# Editing a minibinder against a Clp R domain

The target is a Clp R domain-containing protein from Streptosporangiales, and the sequence used here may be just one domain of it.

Target sequence: MFARFTEEARKAVIRAGILALDAGRPTLETDLMLLALAETRPFTLRSFTATAAAVRERVGAGDTGALLSTLGIDVDVVRRRTRAGADDPAAWRLRRSRVRPLRVMLYGPLGQLPLAMHARKVVEVALWRPGPVTGEHLMWGLLADGANGTARVLSDLGVDLRDLVQELGMPVARRSA

The binding site is built from helices and neighbouring loops. Hydrophobic target residues such as L21, L67, L68, L71, I73, V75, V78 and L110 lie alongside the acidic D22 and the arginines R25, R79, R81 and R83. The binder, 79 residues long, faces this surface with its first and third helices.

Starting binder: MSKKEKKEFKKELEELKKKLEKVLKKAKEFEKFLNKFEKSKEGKKSNPRIIRILRRIVKRIIRVLEQLIKLVNKILKKI

In silico complex, binder last:
């Protein structure tokens, strides 16, 4: 599935997977996809005014690592000592299950996990558009499904969702003039 | 990597693995305690939201520990 992604969009999904694995999540969910987009910025959306720090605070991504550190386990040290090719986007794969066709899996050197239903929808909505999957397409997929909570997180952080949706739906050429 | 550096690295990874396994054992024991507590008289008097939050936290800790042990084992097999 990554073959249709831009390099930036691929890196954003991989970052979301790393965040989910570090948090001990059973699946890759939309809250950590949003955090990964805020961190990696695979787009030039002026209306995306939320900082990565603000999104991280709102979604609570760091709690598992902090607790492990209190127990004497430094996840970063373990990953540094055991890491092989984790930085290389080519070492990661996004694949539909042949046995469970509604299941999309992220595989990589740090581990693997399924996409949650709403995160799978984000990827599928992006793939339905013609051309490469970009960071803008991932952001649009997060906003298109009101049930995944992205709109509420961004609204709570002061993002003007009307402007953001307009910027996504009206390519930069109309706005950059 | 020299023979001395590989031997020191292997020893470091083995000590790290022992630490991870010790913490994992304690986390699994605590998970079992939470499951039993939830069904007990005292657990039924407790706020069920708090018990669910604690169980979620413990499961996430266990998943990370299992991931890390798998990574350490993978490297130990190579050296």
């Amino acid at each position: 599935m990554f073959a249709r992604f831009t390099e930036e969009a691929r890196k954003a999904v991989i970052r979301a997977g790393i965040l989910a694995l570090d948090a001990g999540r059973p699946t890759l969910e939309t809250d950590l996809m949003l955090l990964a987009l805020a961190e990696t910025r695979p787009f030039t959306l002026r209306s995306f005014t939320a900082t990565a720090a603000a999104v991280r605070e709102r979604v609570g991504a760091g709690d598992t690592g902090a607790l492990l550190s209190t127990l004497g386990i430094d996840v970063d040290v373990v990953r540094r000592r055991t890491r092989a090719g984790a930085d290389d986007p080519a070492a990661w794969r996004l694949r539909r299950s042949r046995v469970r066709p509604l299941r999309v899996m992220l595989y990589g050197p740090l581990g693997q996990l399924p996409l949650a239903m709403h995160a799978r929808k984000v990827v599928e909505v992006a793939l339905w558009r013609p051309g490469p999957v970009t960071g803008e397409h991932l952001m649009w997929g997060l906003l298109a499904d009101g049930a995944n909570g992205t709109a509420r997180v961004l609204s709570d952080l002061g993002v003007d969702l009307r402007d953001l949706v307009q910027e996504l739906g009206m390519p930069v050429a109309r706005r950059s003039a | 990597m020299s023979k001395k550096e590989k031997k020191e690295f292997k020893k470091e990874l083995e000590e790290l693995k022992k630490k991870l396994e010790k913490v994992l054992k304690k986390a699994k024991e605590f998970e079992k305690f939470l499951n039993k507590f939830e069904k007990s008289k005292e657990g039924k008097k407790s706020n069920p939201r708090i018990i669910r939050i604690l169980r979620r936290i413990v499961k996430r800790i266990i998943r990370v520990l299992e991931q890390l042990i798998k990574l350490v084992n993978k490297i130990l097999k190579k050296i």

Every structure and binding effect described here is a computational prediction, with no laboratory measurement behind it. All edits are to the binder, and each trial is compared with the current lead, initially the starting design.

## Trial 1: F30M, I50K, Q67Y

F30M, I50K and Q67Y leave computed binding about the same. On helix 3, binder Q67 rests against target L21. Tyrosine keeps that contact, reaches target L110 and hydrogen-bonds to target D22, while positions 30 and 50 make no lasting contact before or after. The contacts don't explain why this brings no gain, and the starting design remains the current lead.

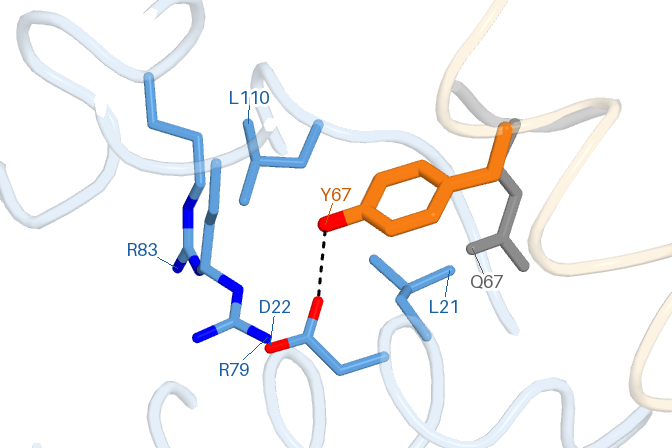
Q67Y near target L21, D22 and L110, with the old side chain in gray, the new one in orange and target residues in blue. Only one of the repeated predictions is pictured each time, with dashes for its possible hydrogen bonds; a bond that most other predictions lack is treated as absent in the text.

## Trial 2: E12L, R63K, L68E, I75K

Together, E12L, R63K, L68E and I75K are predicted to weaken binding. Leucine at 12 gives up a salt bridge to target R81, lysine at 63 loses a hydrogen bond to the backbone of target G24, and lysine at 75 leaves target T82. Binder E68 pairs with target R79 and R83, but it sits near the like-charged target D22 and forfeits leucine's packing on target V75 and V78. The new salt bridges apparently cannot cover the losses.

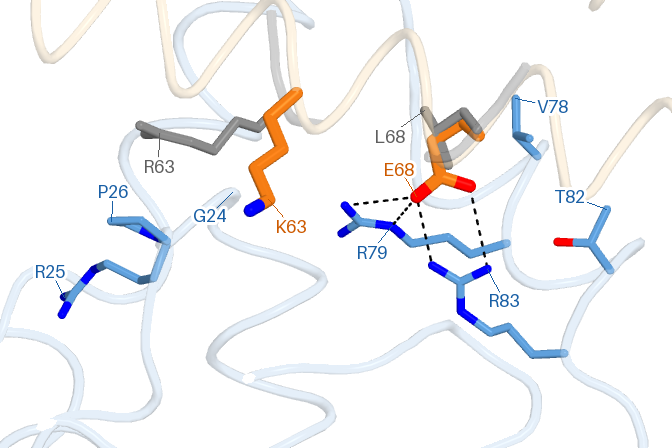
L68E and R63K, with target G24, R25, V78, R79 and R83.

## Trial 3: R60E, L65E, Q67A, V72I

With R60E, L65E, Q67A and V72I, computed binding goes down sharply. The model cannot place the binder reliably, so only the old contacts offer clues. Glutamate at 60 might seem a good partner for target R25, but glutamate at 65 puts a charge where leucine meets hydrophobic target L68 and I73, a plausible cost. Alanine at 67 also has less reach toward target L21.

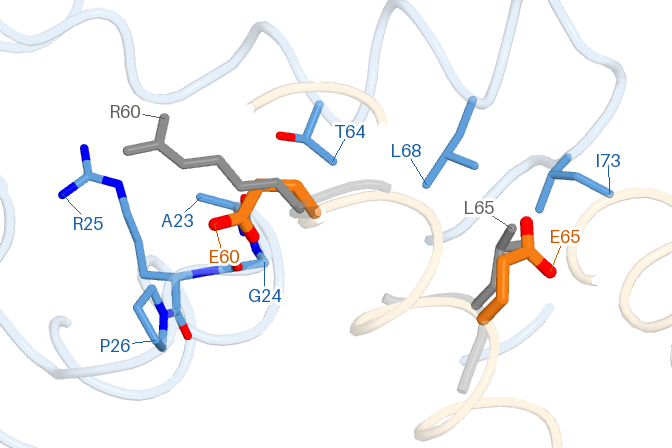
R60E and L65E laid onto the earlier design's pose, with target R25, L68 and I73.

## Trial 4: I61V, V64I, L68V, L71A

The combination of I61V, V64I, L68V and L71A is predicted to bind far more weakly, and its position on the target is uncertain. These helix 3 residues normally cover target L67, L68, V75, V78, T82 and L110. Three shrink and one grows, which probably disturbs the fit even though all stay nonpolar.

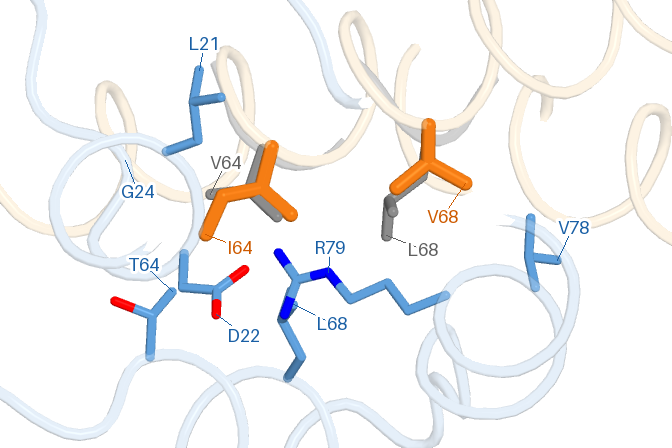
V64I and L68V, with target T64, L68, V78 and R79.

## Trial 5: L20K, R63S, L71F

L20K, R63S and L71F are predicted to impair binding severely. No dependable pose emerges, but each edit has a possible cost. Lysine brings charge to a contact with target I73, serine is probably too short to reach target G24 as arginine does, and phenylalanine needs more room beside target T82 and L110.

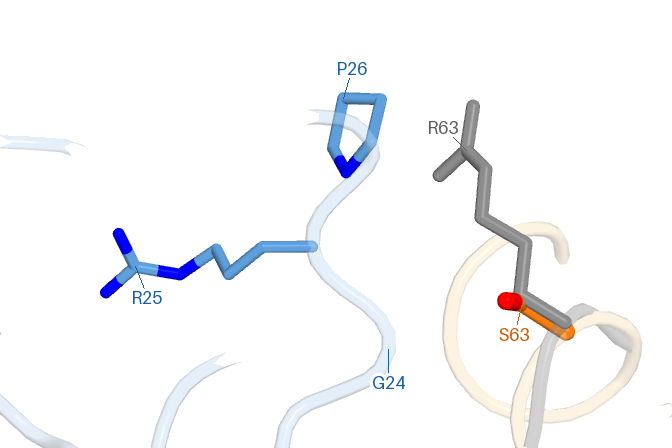
R63S laid onto the earlier design's pose, with target G24, R25 and P26.

## Trial 6: L16V, Q67M, L68I, L71F

Computed binding goes down steeply with L16V, Q67M, L68I and L71F, and the binder's placement is unresolved. In the current lead, binder L16 and L68 both lean on target V78. Valine and isoleucine branch closer to the backbone and may meet it differently. L71F again belongs to a losing set, though it has not been tested alone.

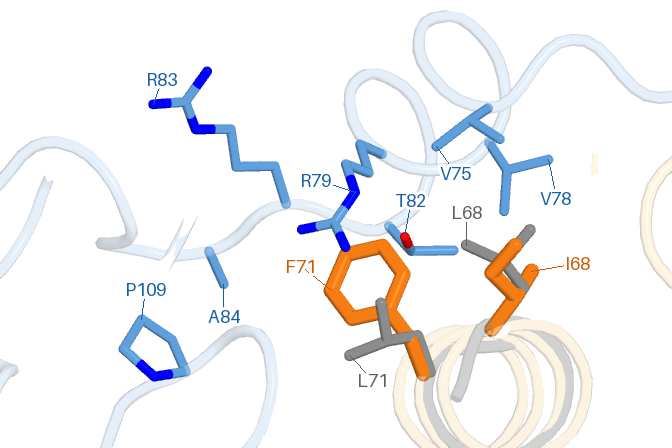
L71F and L68I laid onto the earlier design's pose, with target V75, V78, T82 and P109.

## Trial 7: E12Y, L68I, I75Y

A variant carrying E12Y, L68I and I75Y is predicted to bind worse. Tyrosine at 12 loses the salt bridge to target R81 and only grazes target V77. Isoleucine at 68 keeps target V75 but trades V78 for R79, while tyrosine at 75 still meets target T82. Binder K19 and L65 also slip off target I73, and binder V23 off target L71, suggesting that the fit shifts well beyond the edited positions.

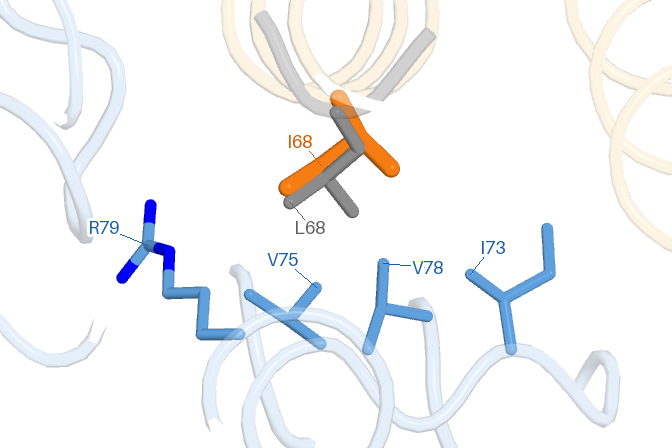
L68I, with target I73, V75, V78 and R79.

## Trial 8: R63A, L65Y, Q67I

R63A, L65Y and Q67I are predicted to weaken binding greatly, leaving no trustworthy pose. Alanine cannot supply arginine's hydrogen bond to target G24, and tyrosine may crowd the spot where binder L65 meets target L68 and I73. Any effect of isoleucine beside target L21 cannot be separated from these.

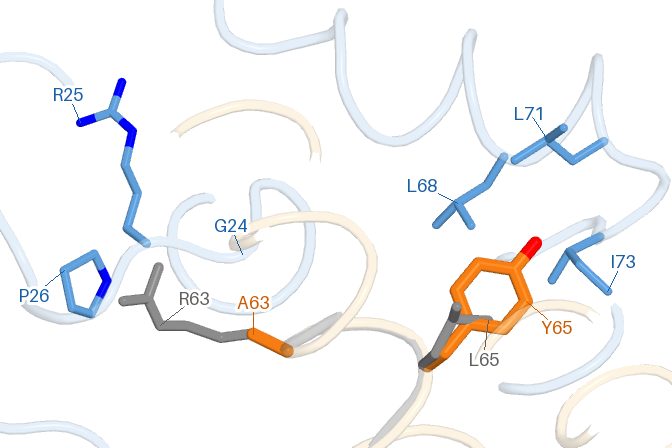
L65Y and R63A laid onto the earlier design's pose, with target G24, P26, L68 and I73.

## Trial 9: E12Q, R63L, V64I, L68F

With E12Q, R63L, V64I and L68F, the binder is predicted to bind much more weakly, and its docking is unclear. The first two edits remove the charge that pairs with target R81 and the group that hydrogen-bonds to target G24. The others add bulk against target L68, V75 and V78, where there may be little room.

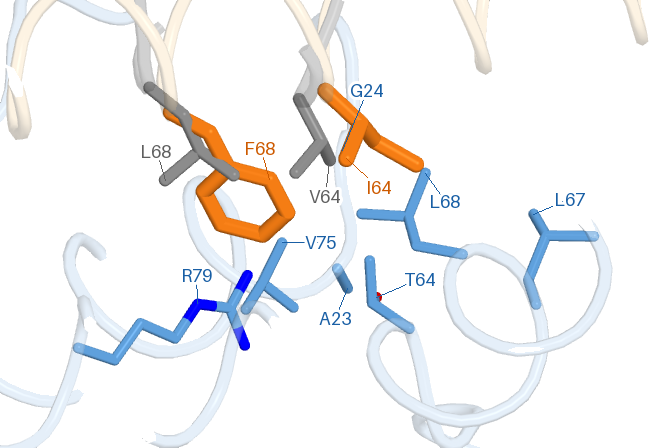
V64I and L68F, with target A23, L68, V75 and R79.

## Trial 10: R60W, Q67M, L68T

R60W, Q67M and L68T send computed binding far down, with no well-defined complex. Tryptophan removes a positive charge near target R25 but puts a large ring beside that loop. Threonine at 68 is smaller and more polar than leucine, probably a poor match for target V75 and V78.

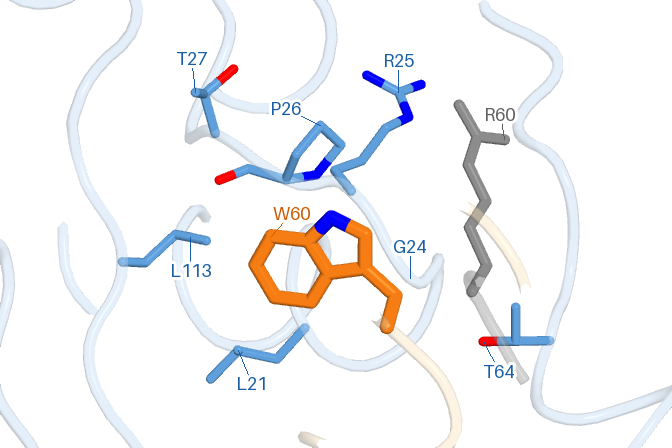
R60W, with target G24, R25 and P26.

## Trial 11: F9Y, I53K, Q67Y

F9Y, I53K and Q67Y are predicted to improve binding. On helix 1, tyrosine at 9 preserves phenylalanine's packing on target R81 and adds a hydrogen bond to that residue's backbone. Binder Y67 again adds packing on target D22 and L110 and a hydrogen bond to D22. Position 53 stays off the interface.

Since the earlier set containing Q67Y brought no gain, the new hydroxyl at 9 is an appealing explanation, but no variant isolates it. All three edits enter the current lead.

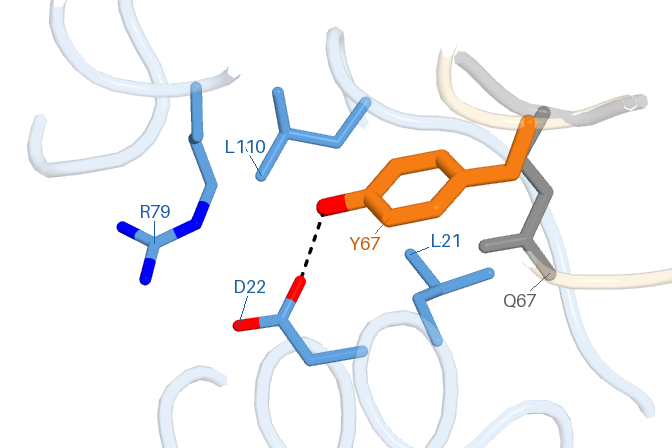
Q67Y, with target L21, D22, R79 and L110.

## Trial 12: E12Q, L16V, K19Y, V64M

Adding E12Q, L16V, K19Y and V64M is predicted to impair binding heavily, and the pose becomes unreliable. The edits remove the charge facing target R81, shorten the side chain on target V78 and replace the lysine that hydrogen-bonds to the backbone of target G72. Methionine may also overfill binder V64's niche among target A23, L68 and V75.

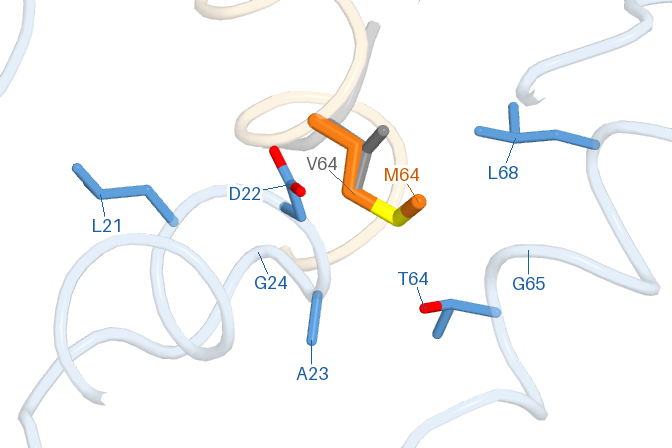
V64M, with target A23, G24, T64 and L68.

## Trial 13: I57L, R60N, K74R, I75Q

I57L, R60N, K74R and I75Q make computed binding go up. Leucine at 57 settles against target L67, which isoleucine only brushes. Asparagine at 60 stays on target G24 without holding a positive charge near target R25. Binder R74 keeps lysine's hydrogen bond to the backbone of target P109, and binder Q75 still meets target T82. Closer packing and less repulsion may both contribute, and all four edits are carried forward.

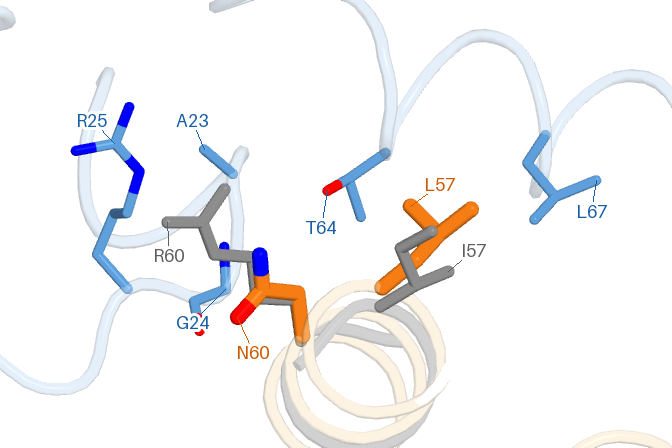
R60N and I57L, with target G24, R25, T64 and L67.

## Trial 14: M1R, L16I, K19Q, V72A

The variant with M1R, L16I, K19Q and V72A is predicted to bind more weakly. Isoleucine at 16 touches target R81 as well as V78, and position 1 has little contact either way. Glutamine at 19 keeps the hydrogen bond to target G72 but no longer packs against it, while alanine at 72 nearly loses target T82. Binder Y67 also drops its hydrogen bond to target D22. These small losses may add up.

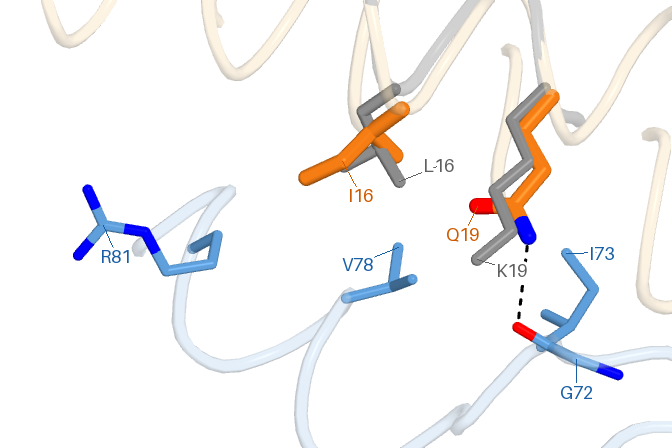
K19Q and L16I, with target G72, I73, V78 and R81.

## Trial 15: L16M, R63K, L68K, R74Q

L16M, R63K, L68K and R74Q are predicted to weaken binding substantially. Lysine at 68 still lies on target V75 and V78 and forms a salt bridge with target D22, but it brings positive charge close to target R79. Binder K63, Q74 and Y67 lack the earlier hydrogen bonds to target G24, P109 and D22, respectively. Methionine at 16 adds contact with target R81, apparently too little to compensate.

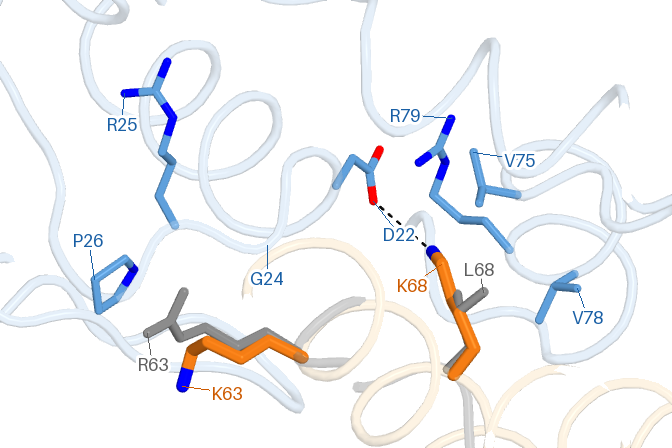
L68K and R63K, with target D22, G24, V75, V78 and R79.

## Trial 16: L16I, F30M, I61A

With L16I, F30M and I61A, the binder is predicted to bind more tightly. Isoleucine at 16 stays on target V78, and position 30 remains off the interface. Alanine at 61 gives up target T64 and L67, keeping only target L68. Nearby, binder V64 gains target V75 and binder L68 gains target R79, so the smaller side chain may let helix 3 settle differently.

Binder R63 loses its hydrogen bond to target G24, however, and the contacts don't fully explain the gain. All three edits join the current lead.

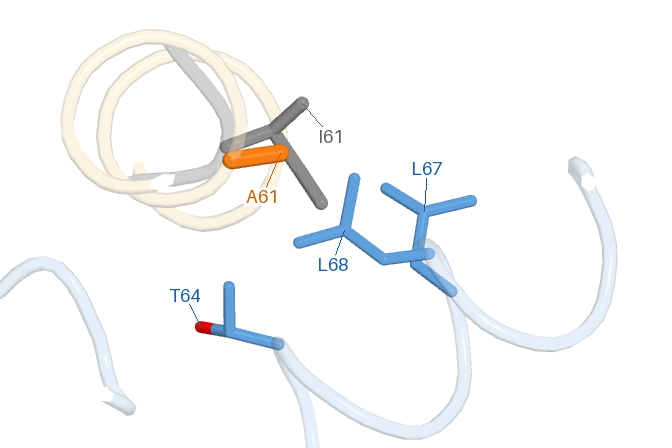
I61A, with target T64, L67 and L68.

## Trial 17: V23M, L57I, L68E

Computed binding goes down a long way with V23M, L57I and L68E. Methionine at 23 keeps valine's contacts with target L71 and I73, while isoleucine at 57 loses target T64. Binder E68 again forms salt bridges with target R79 and R83 but leaves target V75, and binder K19 loses its hold on target G72. Sets with either charge at 68 have lost, suggesting that this spot prefers a nonpolar side chain despite its charged neighbours.

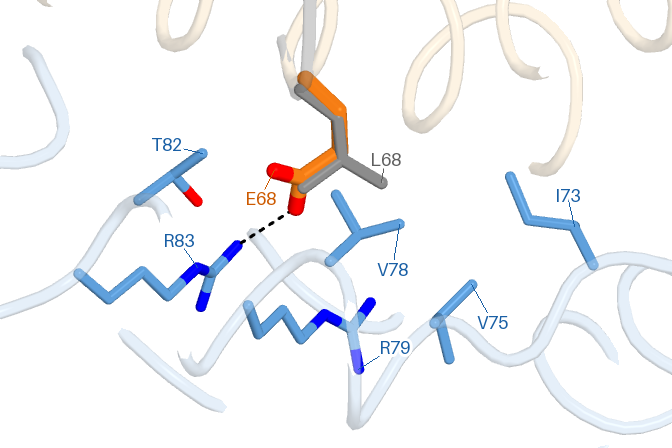
L68E, with target V75, V78, R79 and R83.

## Trial 18: L13A, K19G, R74E

After L13A, K19G and R74E, the design is predicted to bind far worse. Position 13 only skims target R81 either way. Glycine at 19 loses target G72, scarcely reaches target I73 and may destabilize helix 1. Glutamate at 74 cannot donate arginine's hydrogen bond to target P109, and binder Y9 loses its own to target R81. The binder probably misses these backbone anchors.

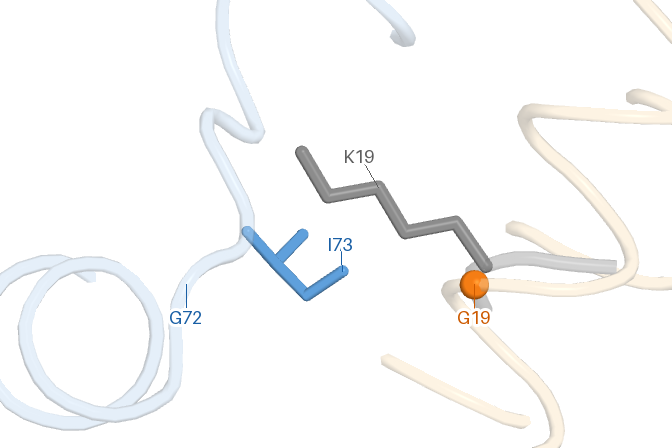
K19G, with target G72 and I73.

## The resulting design

The best design overall comes from trial 16 and carries F9Y, L16I, F30M, I53K, I57L, R60N, I61A, Q67Y, K74R and I75Q. It is predicted to bind far more tightly than the starting design, with a confidently modelled interface.

Final binder: MSKKEKKEYKKELEEIKKKLEKVLKKAKEMEKFLNKFEKSKEGKKSNPRIIRKLRRLVKNAIRVLEYLIKLVNRQLKKI

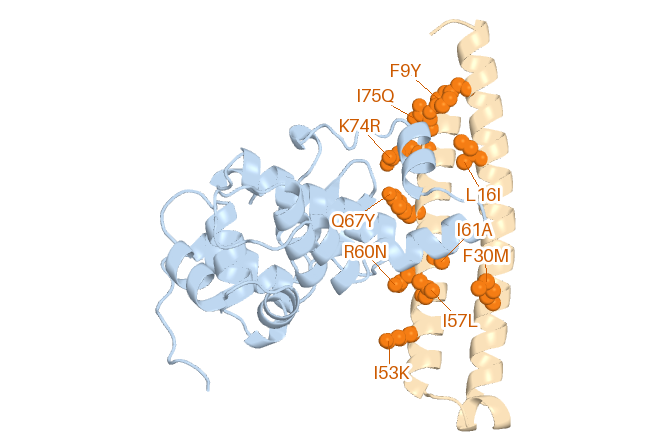
The whole final complex, with the target in pale blue, the binder in pale orange and side chains that differ from the start as orange spheres.

## What this target wants from a binder

The predictions favor a closely fitted aliphatic centre, although grouped edits make each position's preference an inference. On helix 1, binder I16, L20 and V23 cover target V78, I73 and L71. On helix 3, binder L57 meets target L67, while a small A61, V64 and L65 surround target L68. Binder L68 lies on target V75 and V78, and binder L71 on target T82 and L110.

Around that centre, the predictions favor side chains that combine reach with polar groups. Binder Y9, K19 and R74 hydrogen-bond to the target backbone at R81, G72 and P109. Binder E12 pairs with target R81, Y67 bonds to target D22, and R63 lies along target G24 and P26. Neutral asparagine at 60 avoids repelling target R25.

The predictions argue against charge at binder positions 20, 65 and 68, extra bulk at 64, and losing the acid at 12 or the lysine at 19. Above all, they favor keeping leucine at 68, since every set that replaces it is predicted to bind worse, even when it gains salt bridges.